Researcher: What surface does the binder cover?

Modeller: It covers a patch on a bacterial Thoeris protein, the ThsB TIR-like domain-containing protein. A helix and its following loop form one side, and neighbouring loops, a strand and the start of another helix form the other. Structures and binding effects here are all predictions, so experiments might disagree.

Researcher: The target sequence is: MKKKIFVSFDFDNDKKLKDFIIGQSRLPDSPFEVIDNSLKEAAPERDWEVKANTAIKRSDIVIVMVGPQTYRAGGVLKEIKMARDADKKVVQVIGYKDGNYTAVPGAGQLYRWNWENLKKLLS

The starting design, a 67-residue minibinder, is: NSSDLNENGEMTKEEEKKYIARFERQIKLAKKLKDKKSIEGLELFLKFMIENYGNPAYKELYKLLKQ

This is the structural model for those sequences.
């Protein structure tokens, strides 16, 4: 059975990172599937937070996809707090090949993307 | 299992070679099954790999996907 992940990312700057992880989830041998992404919809702030909290509670793990500004992205920081309040495991993954990025506060262990390591994490 | 993760662990050349071979098999399978979700996901993923990773094999895999 595939693990269900909630993907948190800097919506304004890193939509490519969401596409990256969703694309991986659709591989036939993927160990995971992505729960509904509440940040895709242009919803009022109250509705957005309720949707994010619900999706996080349904998930097995929260993964923060890290870009250059993710450490200060308000939506991401709120989702991390929701995950911690729900006692969900949180980890963070750098999807871009090059560059060093600031670890996101409260988002757990920082990993650089490696498919074998991601499979172990999610298996 | 999580203790085996490498914080700075890019795929090694050997790991990437295996990954590319696996990816080729998955492209062929998705096309054989006409699995639209898998084909769409493979396209999204390969575009990211081509843009961000320098291995020319990702462009070749993309050509295979679009055949």
């Amino acid at each position: 059975m595939k693990k269900k992940i909630f993907v948190s990312f800097d919506f304004d700057n890193d939509k490519k990172l969401k596409d990256f992880i969703i694309g991986q989830s659709r591989l036939p041998d993927s160990p995971f599937e992505v729960i509904d992404n509440s940040l895709k919809e242009a919803a009022p702030e109250r509705d957005w937070e309720v949707k994010a909290n619900t999706a996080i509670k349904r998930s097995d793990i929260v993964i923060v996809m890290v870009g250059p500004q993710t450490y200060r992205a308000g939506g991401v920081l709120k989702e991390i707090k929701m995950a911690r309040d729900a006692d969900k495991k949180v980890v963070q993954v750098i999807g871009y090949k090059d560059g060093n990025y600031t670890a996101v506060p409260g988002a757990g262990q920082l990993y650089r993307w490696n498919w074998e390591n991601l499979k172990k994490l999610l298996s | 299992n999580s203790s085996d993760l490498n914080e700075n662990g890019e795929m090694t050349k050997e790991e990437e070679k295996k990954y590319i071979a696996r990816f080729e098999r998955q492209i062929k399978l998705a096309k054989k099954l006409k699995d639209k979700k898998s084909i769409e996901g493979l396209e999204l993923f390969l575009k990211f790999m081509i843009e961000n990773y320098g291995n020319p094999a990702y462009k070749e895999l993309y050509k295979l996907l679009k055949q």

The first step pairs N1Q with F45W. What happens?

Modeller: Binder Asn1 has no lasting target contact, while Phe45, on helix 2, rests against target Phe20, Gly23, Gln24 and Trp113. The pair is predicted to be damaging. Gln1 stays free, and Trp45 keeps only target Phe20 and Gln24. The larger ring may fit poorly, though neither mutation is isolated. The start remains the current lead, which only an improvement replaces.

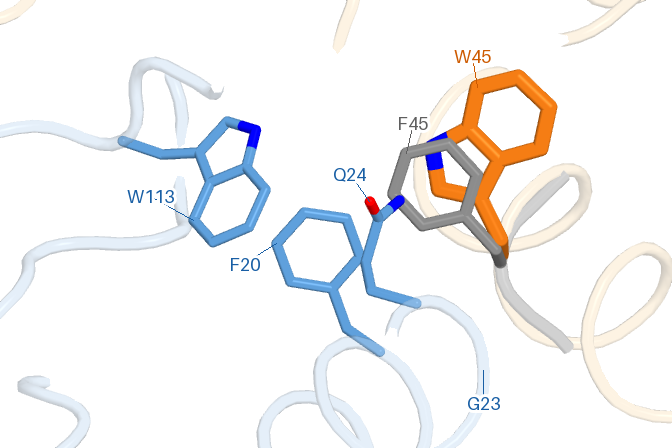
F45W beside target Phe20, Gly23, Gln24 and Trp113, with the old side chain gray, the new one orange and target residues blue. Only one of the repeated predictions is pictured each time, with dashes for its possible hydrogen bonds; the text follows the consensus of the predictions, so the two can differ.

Researcher: What about N52H?

Modeller: Asn52, at the end of binder helix 2, only grazes target Tyr96 and Lys97. Histidine is predicted to be tolerated, with no real gain. It settles against target Tyr96, as does binder Tyr53, while binder Glu7 loses its hydrogen bond to target Gln109. These changes may offset each other.

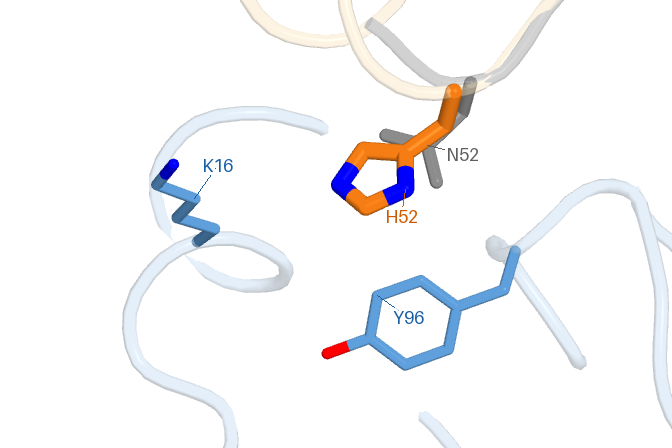
N52H near target Lys16 and Tyr96.

Researcher: And E51V, next door?

Modeller: Binder Glu51 forms a salt bridge with target Lys16. Valine is predicted to be severely damaging, and the binder can no longer be placed reliably. A short, uncharged side chain cannot pair with lysine, which suggests that this bridge helps hold helix 2 in position.

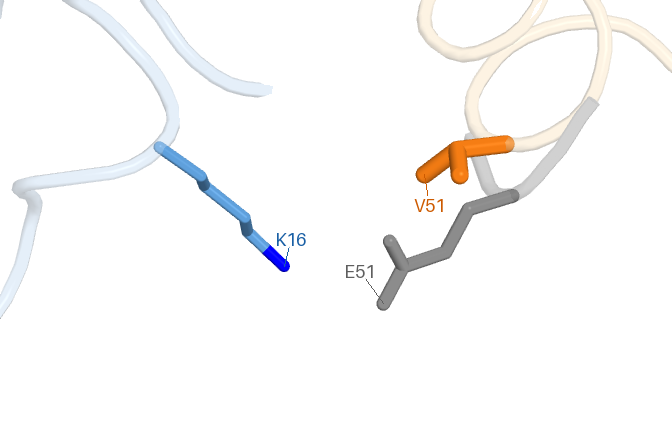
E51V opposite target Lys16.

Researcher: How does F48I fare?

Modeller: Phe48 reaches from binder helix 2 in among target Lys16, Leu17, Phe20, Gly95 and Tyr96. This mutation is predicted to be highly damaging. No dependable arrangement of the complex emerges. Isoleucine is hydrophobic too, but probably cannot fill the space that a flat ring occupies.

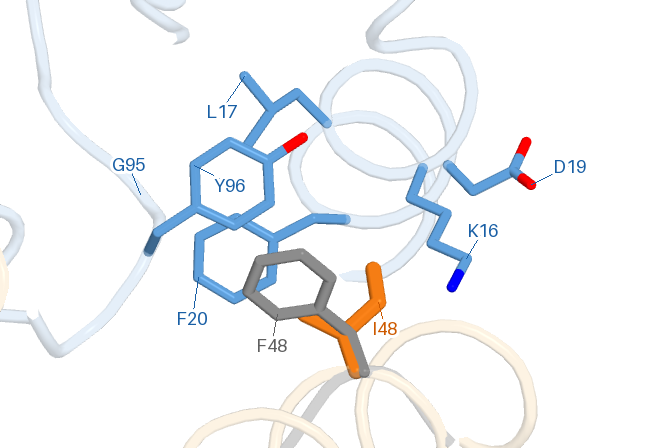
F48I laid onto the earlier pose, among target Lys16, Leu17, Phe20, Gly95 and Tyr96.

Researcher: What does F48D do?

Modeller: It replaces the same ring between target Phe20 and Tyr96, and is likewise predicted to be highly damaging. The binder's position is again uncertain. Even with target Lys16 nearby, aspartate would probably leave a gap and put charge against nonpolar surface.

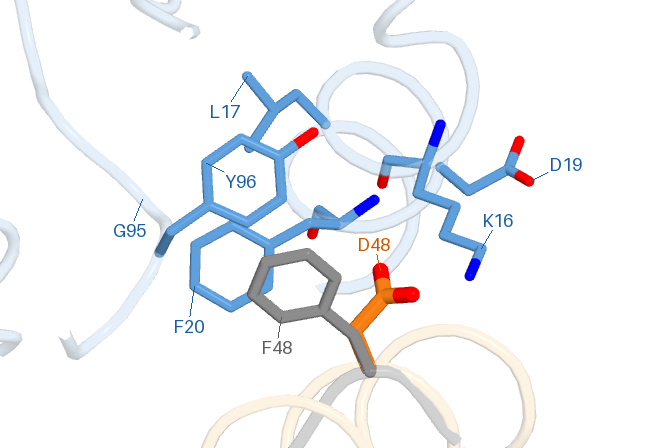
F48D laid onto the earlier pose, among target Lys16, Asp19, Phe20 and Tyr96.

Researcher: The next step is L42R.

Modeller: Leu42, on binder helix 2, leans on target Leu27. Arginine there is predicted to be damaging. It still meets Leu27, but binder Gln26 and Ser38 lose touch with target Pro28, and Ser38 gives up its hydrogen bond to the backbone of target Arg26. A charge may unsettle this nonpolar corner.

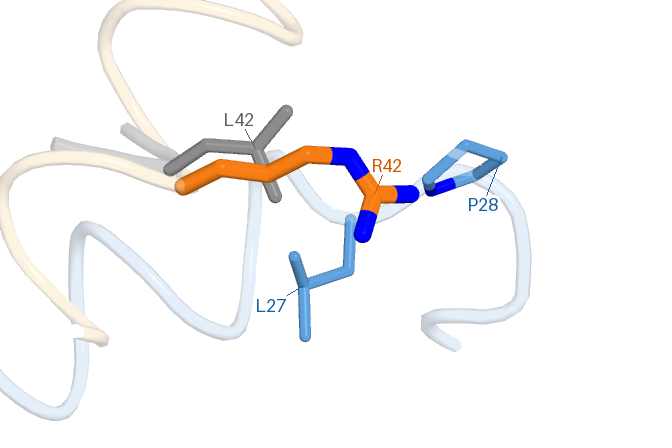
L42R beside target Leu27 and Pro28.

Researcher: And L42Y?

Modeller: Exchanging that leucine against target Leu27 for tyrosine is predicted to be tolerated, leaving the current lead unchanged. Tyr42 keeps the contact, although binder Leu5, Glu7 and Ser38 lose links to target Leu121, Gln109 and Pro28, respectively. The position seems to accept neutral bulk more readily than positive charge.

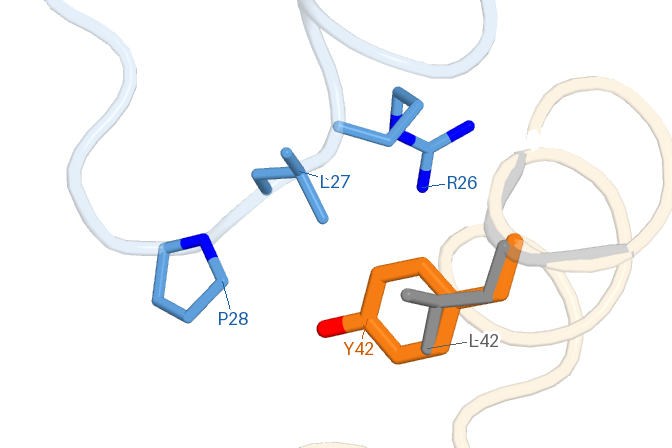
L42Y beside target Arg26, Leu27 and Pro28.

Researcher: What about M11L together with G41I?

Modeller: Met11, in the binder's opening loop, lies against target Trp113 and Asn114. Gly41, on binder helix 2, just brushes target Gly23 and Arg26. Together the mutations are predicted to be severely damaging, and no trustworthy placement results. Isoleucine might crowd the target helix, or leucine might fit the loop poorly. This step cannot tell which.

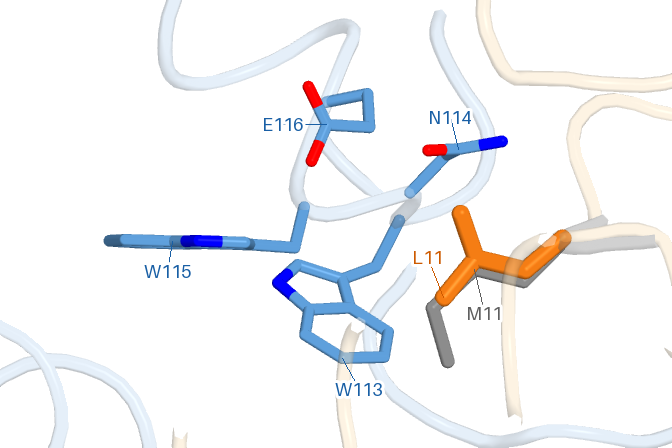
M11L laid onto the earlier pose, near target Trp113 and Asn114.

Researcher: How does E10Q compare?

Modeller: Binder Glu10, in the same loop, makes a salt bridge with target Lys97 and touches target Arg112. Removing its charge is predicted to be neutral. Gln10 stays against Arg112 and hydrogen bonds to the Lys97 backbone, which may compensate. Binder Glu7 loses its bond to target Gln109.

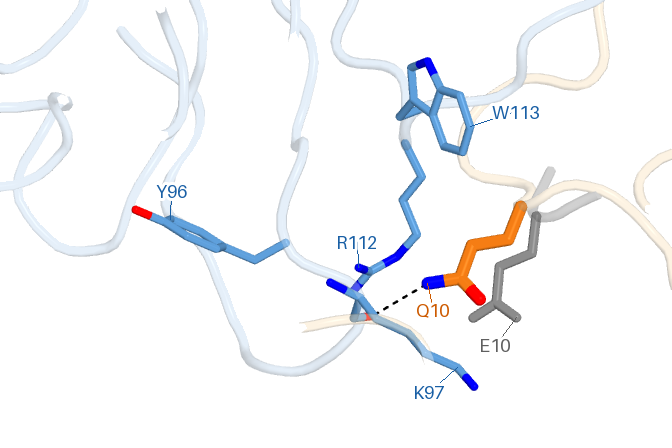
E10Q near target Lys97 and Arg112.

Researcher: Then G9N with Y53W?

Modeller: Both sit in binder loops. The Gly9 backbone hydrogen bonds to target Asn114, while Tyr53 bonds to the backbone of target Gly95 and rests on target Lys97 and Trp113. The combination is predicted to be tolerated, without benefit. Both replacements preserve those interactions, which may explain why contact changes elsewhere matter little.

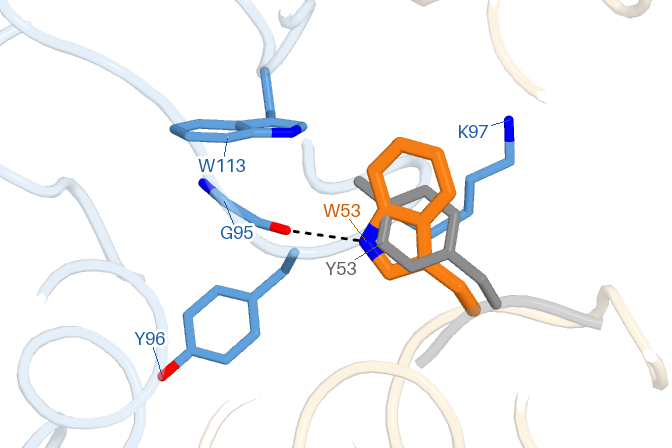
Y53W beside target Gly95, Lys97 and Trp113.

Researcher: What comes of Q26I with S38V?

Modeller: Gln26, on binder helix 1, touches target Pro28 and hydrogen bonds to target Asp29. Ser38, on binder helix 2, also touches Pro28 and bonds to the backbone of target Arg26. This pair is predicted to be strongly advantageous and becomes the current lead. Ile26 sits against Pro28, Val38 only skims Arg26 and Pro28, and the hydrogen bonds are gone. Nonpolar side chains plausibly suit the proline's surroundings better, but neither mutation can take the credit alone.

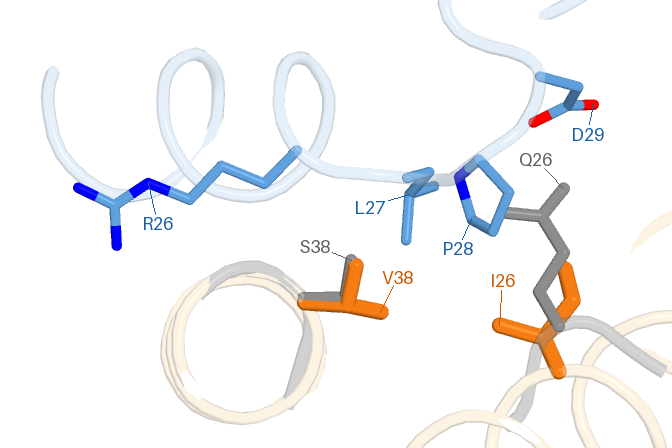
Q26I and S38V around target Arg26, Leu27, Pro28 and Asp29.

Researcher: On that background, what does R22V do?

Modeller: Arg22, on binder helix 1, forms a salt bridge with target Asp29 and lies against target Trp115. The substitution is predicted to be very damaging. Val22 makes no persistent contact, presumably lacking both reach and charge, and contacts gained by binder Glu7 and Leu44 do not make up for it.

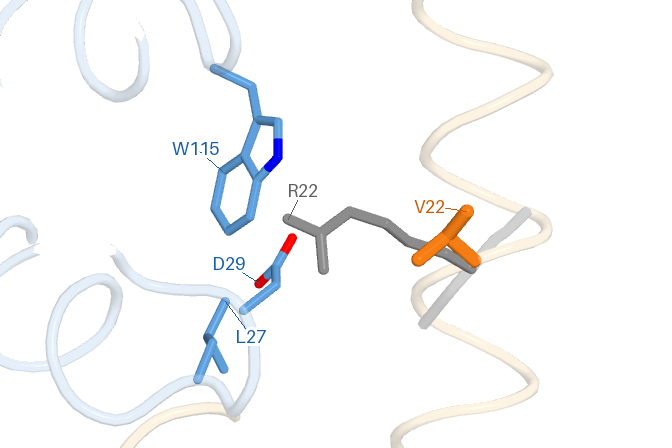
R22V near target Leu27, Asp29 and Trp115.

Researcher: And I26L?

Modeller: Binder Ile26 rests on target Pro28. Its isomer is predicted to be tolerated, about level with the current lead, so isoleucine stays. Leu26 meets the same proline, suggesting that the exact branching matters little here.

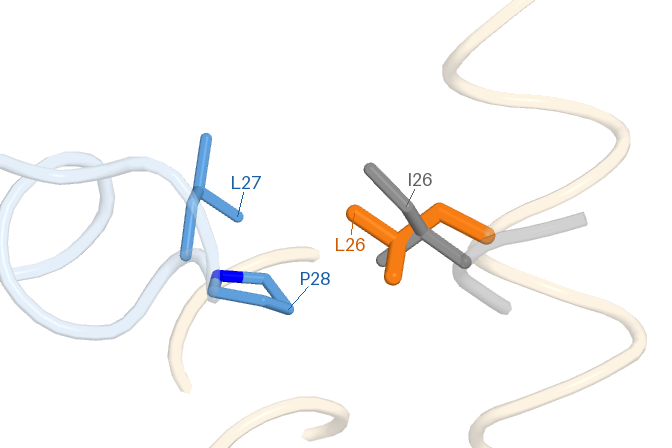
I26L beside target Leu27 and Pro28.

Researcher: How about F45N?

Modeller: Binder Phe45 still touches target Phe20, Gly23, Gln24 and Trp113. Asparagine is predicted to be neutral and is not carried forward. It keeps contact with Phe20 and Gln24 and hydrogen bonds to the Phe20 backbone, while binder Leu44 picks up Gly23. The ring appears dispensable.

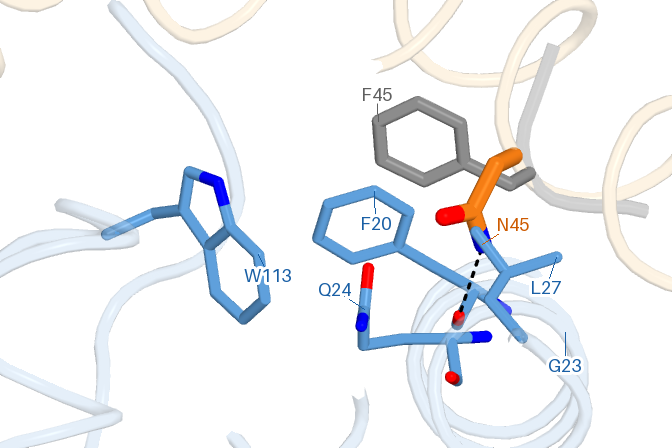
F45N among target Phe20, Gly23, Gln24 and Trp113.

Researcher: What happens with N52R?

Modeller: In the current lead, binder Asn52 lies against target Tyr96. Arginine is predicted to be severely damaging. It hydrogen bonds to the backbones of target Gly95 and Trp113, but the binder shifts. Binder Glu10 loses its salt bridge to target Lys97, and binder Met11 and Tyr19 come away from Trp113. Accommodating the long side chain probably costs more than its bonds return.

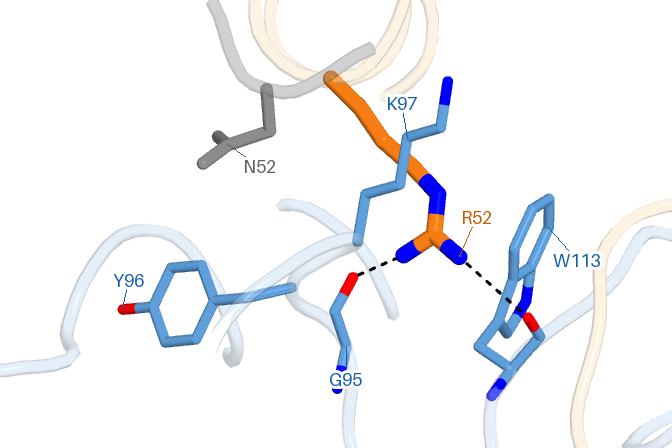
N52R near target Gly95, Tyr96, Lys97 and Trp113.

Researcher: And N52W?

Modeller: Putting tryptophan where that asparagine meets target Tyr96 is also predicted to be very damaging. The complex has no convincing geometry, so contacts offer no explanation, though the large ring may simply lack room.

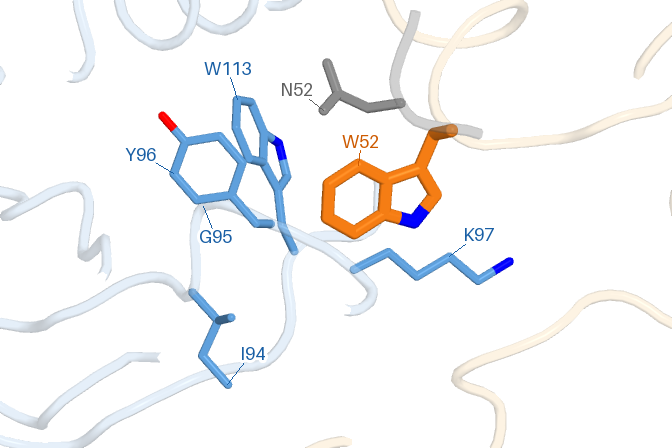
N52W near target Gly95, Tyr96, Lys97 and Trp113.

Researcher: What about G41H with N52E?

Modeller: Binder Gly41 scarcely reaches target Gly23 and Arg26, and binder Asn52 has its contact with target Tyr96. The pair is predicted to be damaging. His41 meets target Phe20, Gly23 and Gln24, and Glu52 hydrogen bonds to target Asn100 and the Lys97 backbone. Yet the binder shifts, and its Glu10, Met11 and Tyr19 lose the same interactions as with N52R. That displacement may outweigh the gains, and either mutation could cause it.

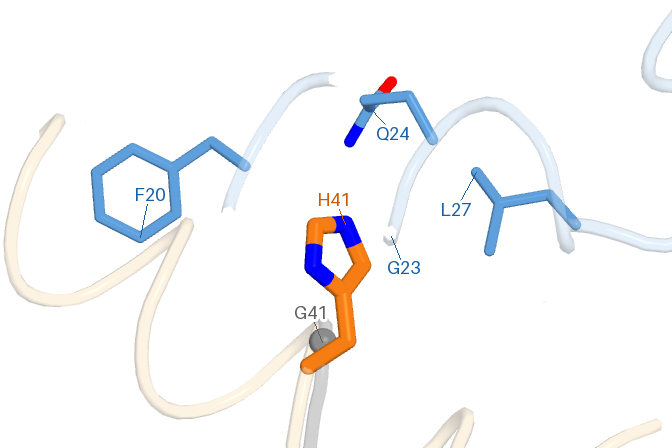
G41H with the old binder laid onto the new pose, beside target Phe20, Gly23 and Gln24.

Researcher: How does N52I fare?

Modeller: Here too the binder's asparagine starts against target Tyr96. Isoleucine is predicted to be highly damaging. It keeps that contact, but the salt bridge from binder Glu10 to target Lys97 disappears. Since E10Q gives up that bridge harmlessly in the starting design, the contacts do not fully explain so large a drop.

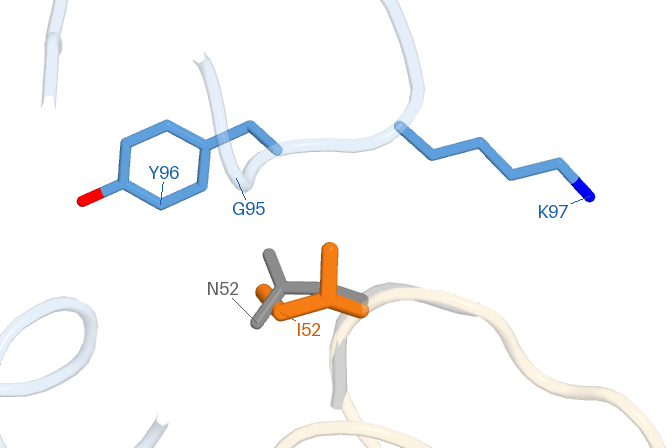
N52I beside target Gly95, Tyr96 and Lys97.

Researcher: And F45V?

Modeller: This removes the binder's ring from target Phe20, Gly23, Gln24 and Trp113. It is predicted to be advantageous and becomes the current lead. Val45 keeps all but Trp113, which binder Met11, Met49 and Tyr53 also leave. Meanwhile binder Tyr19 gains a hydrogen bond to Trp113, and binder Glu15 gains one to target Asn114. A compact nonpolar side chain may let the helices seat better, consistent with the asparagine and tryptophan results.

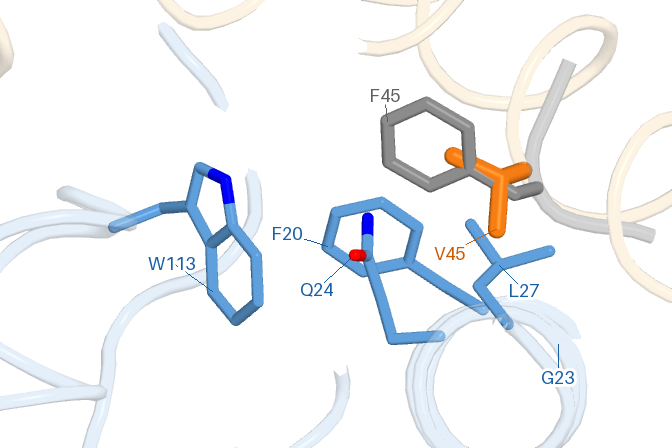
F45V among target Phe20, Gly23, Gln24 and Trp113.

Researcher: Which design is best overall?

Modeller: The one carrying Q26I, S38V and F45V. Relative to the start, that combination is predicted to be strongly advantageous, with a confidently modelled interface.

Its sequence is: NSSDLNENGEMTKEEEKKYIARFERIIKLAKKLKDKKVIEGLELVLKFMIENYGNPAYKELYKLLKQ

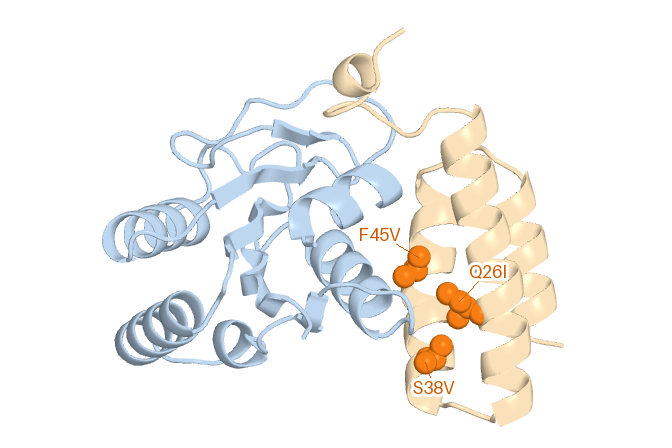
The whole final complex, with the target pale blue, the binder pale orange and side chains that differ from the start as orange spheres.

Researcher: So what does this target want from a binder?

Modeller: The predictions favor an aromatic anchor, binder Phe48, between target Phe20 and Tyr96. They also favor salt bridges from binder Glu51 to target Lys16 and from binder Arg22 to target Asp29. Around target Leu27 and Pro28, they prefer nonpolar residues at binder positions 26 and 38, judged as a pair, with leucine or tyrosine at 42. Binder position 45 does best with compact valine against the target helix, while 52 suits a modest polar residue, asparagine or histidine.

They argue against replacing the anchor with isoleucine or aspartate, putting valine at binder position 22 or 51, placing arginine at 42, or using arginine, tryptophan or isoleucine at 52. Keeping binder Gly41 and Met11 is prudent, although that evidence comes only from paired mutations. Added hydrogen bonds appear to be a poor trade when they move the binder off its existing contacts.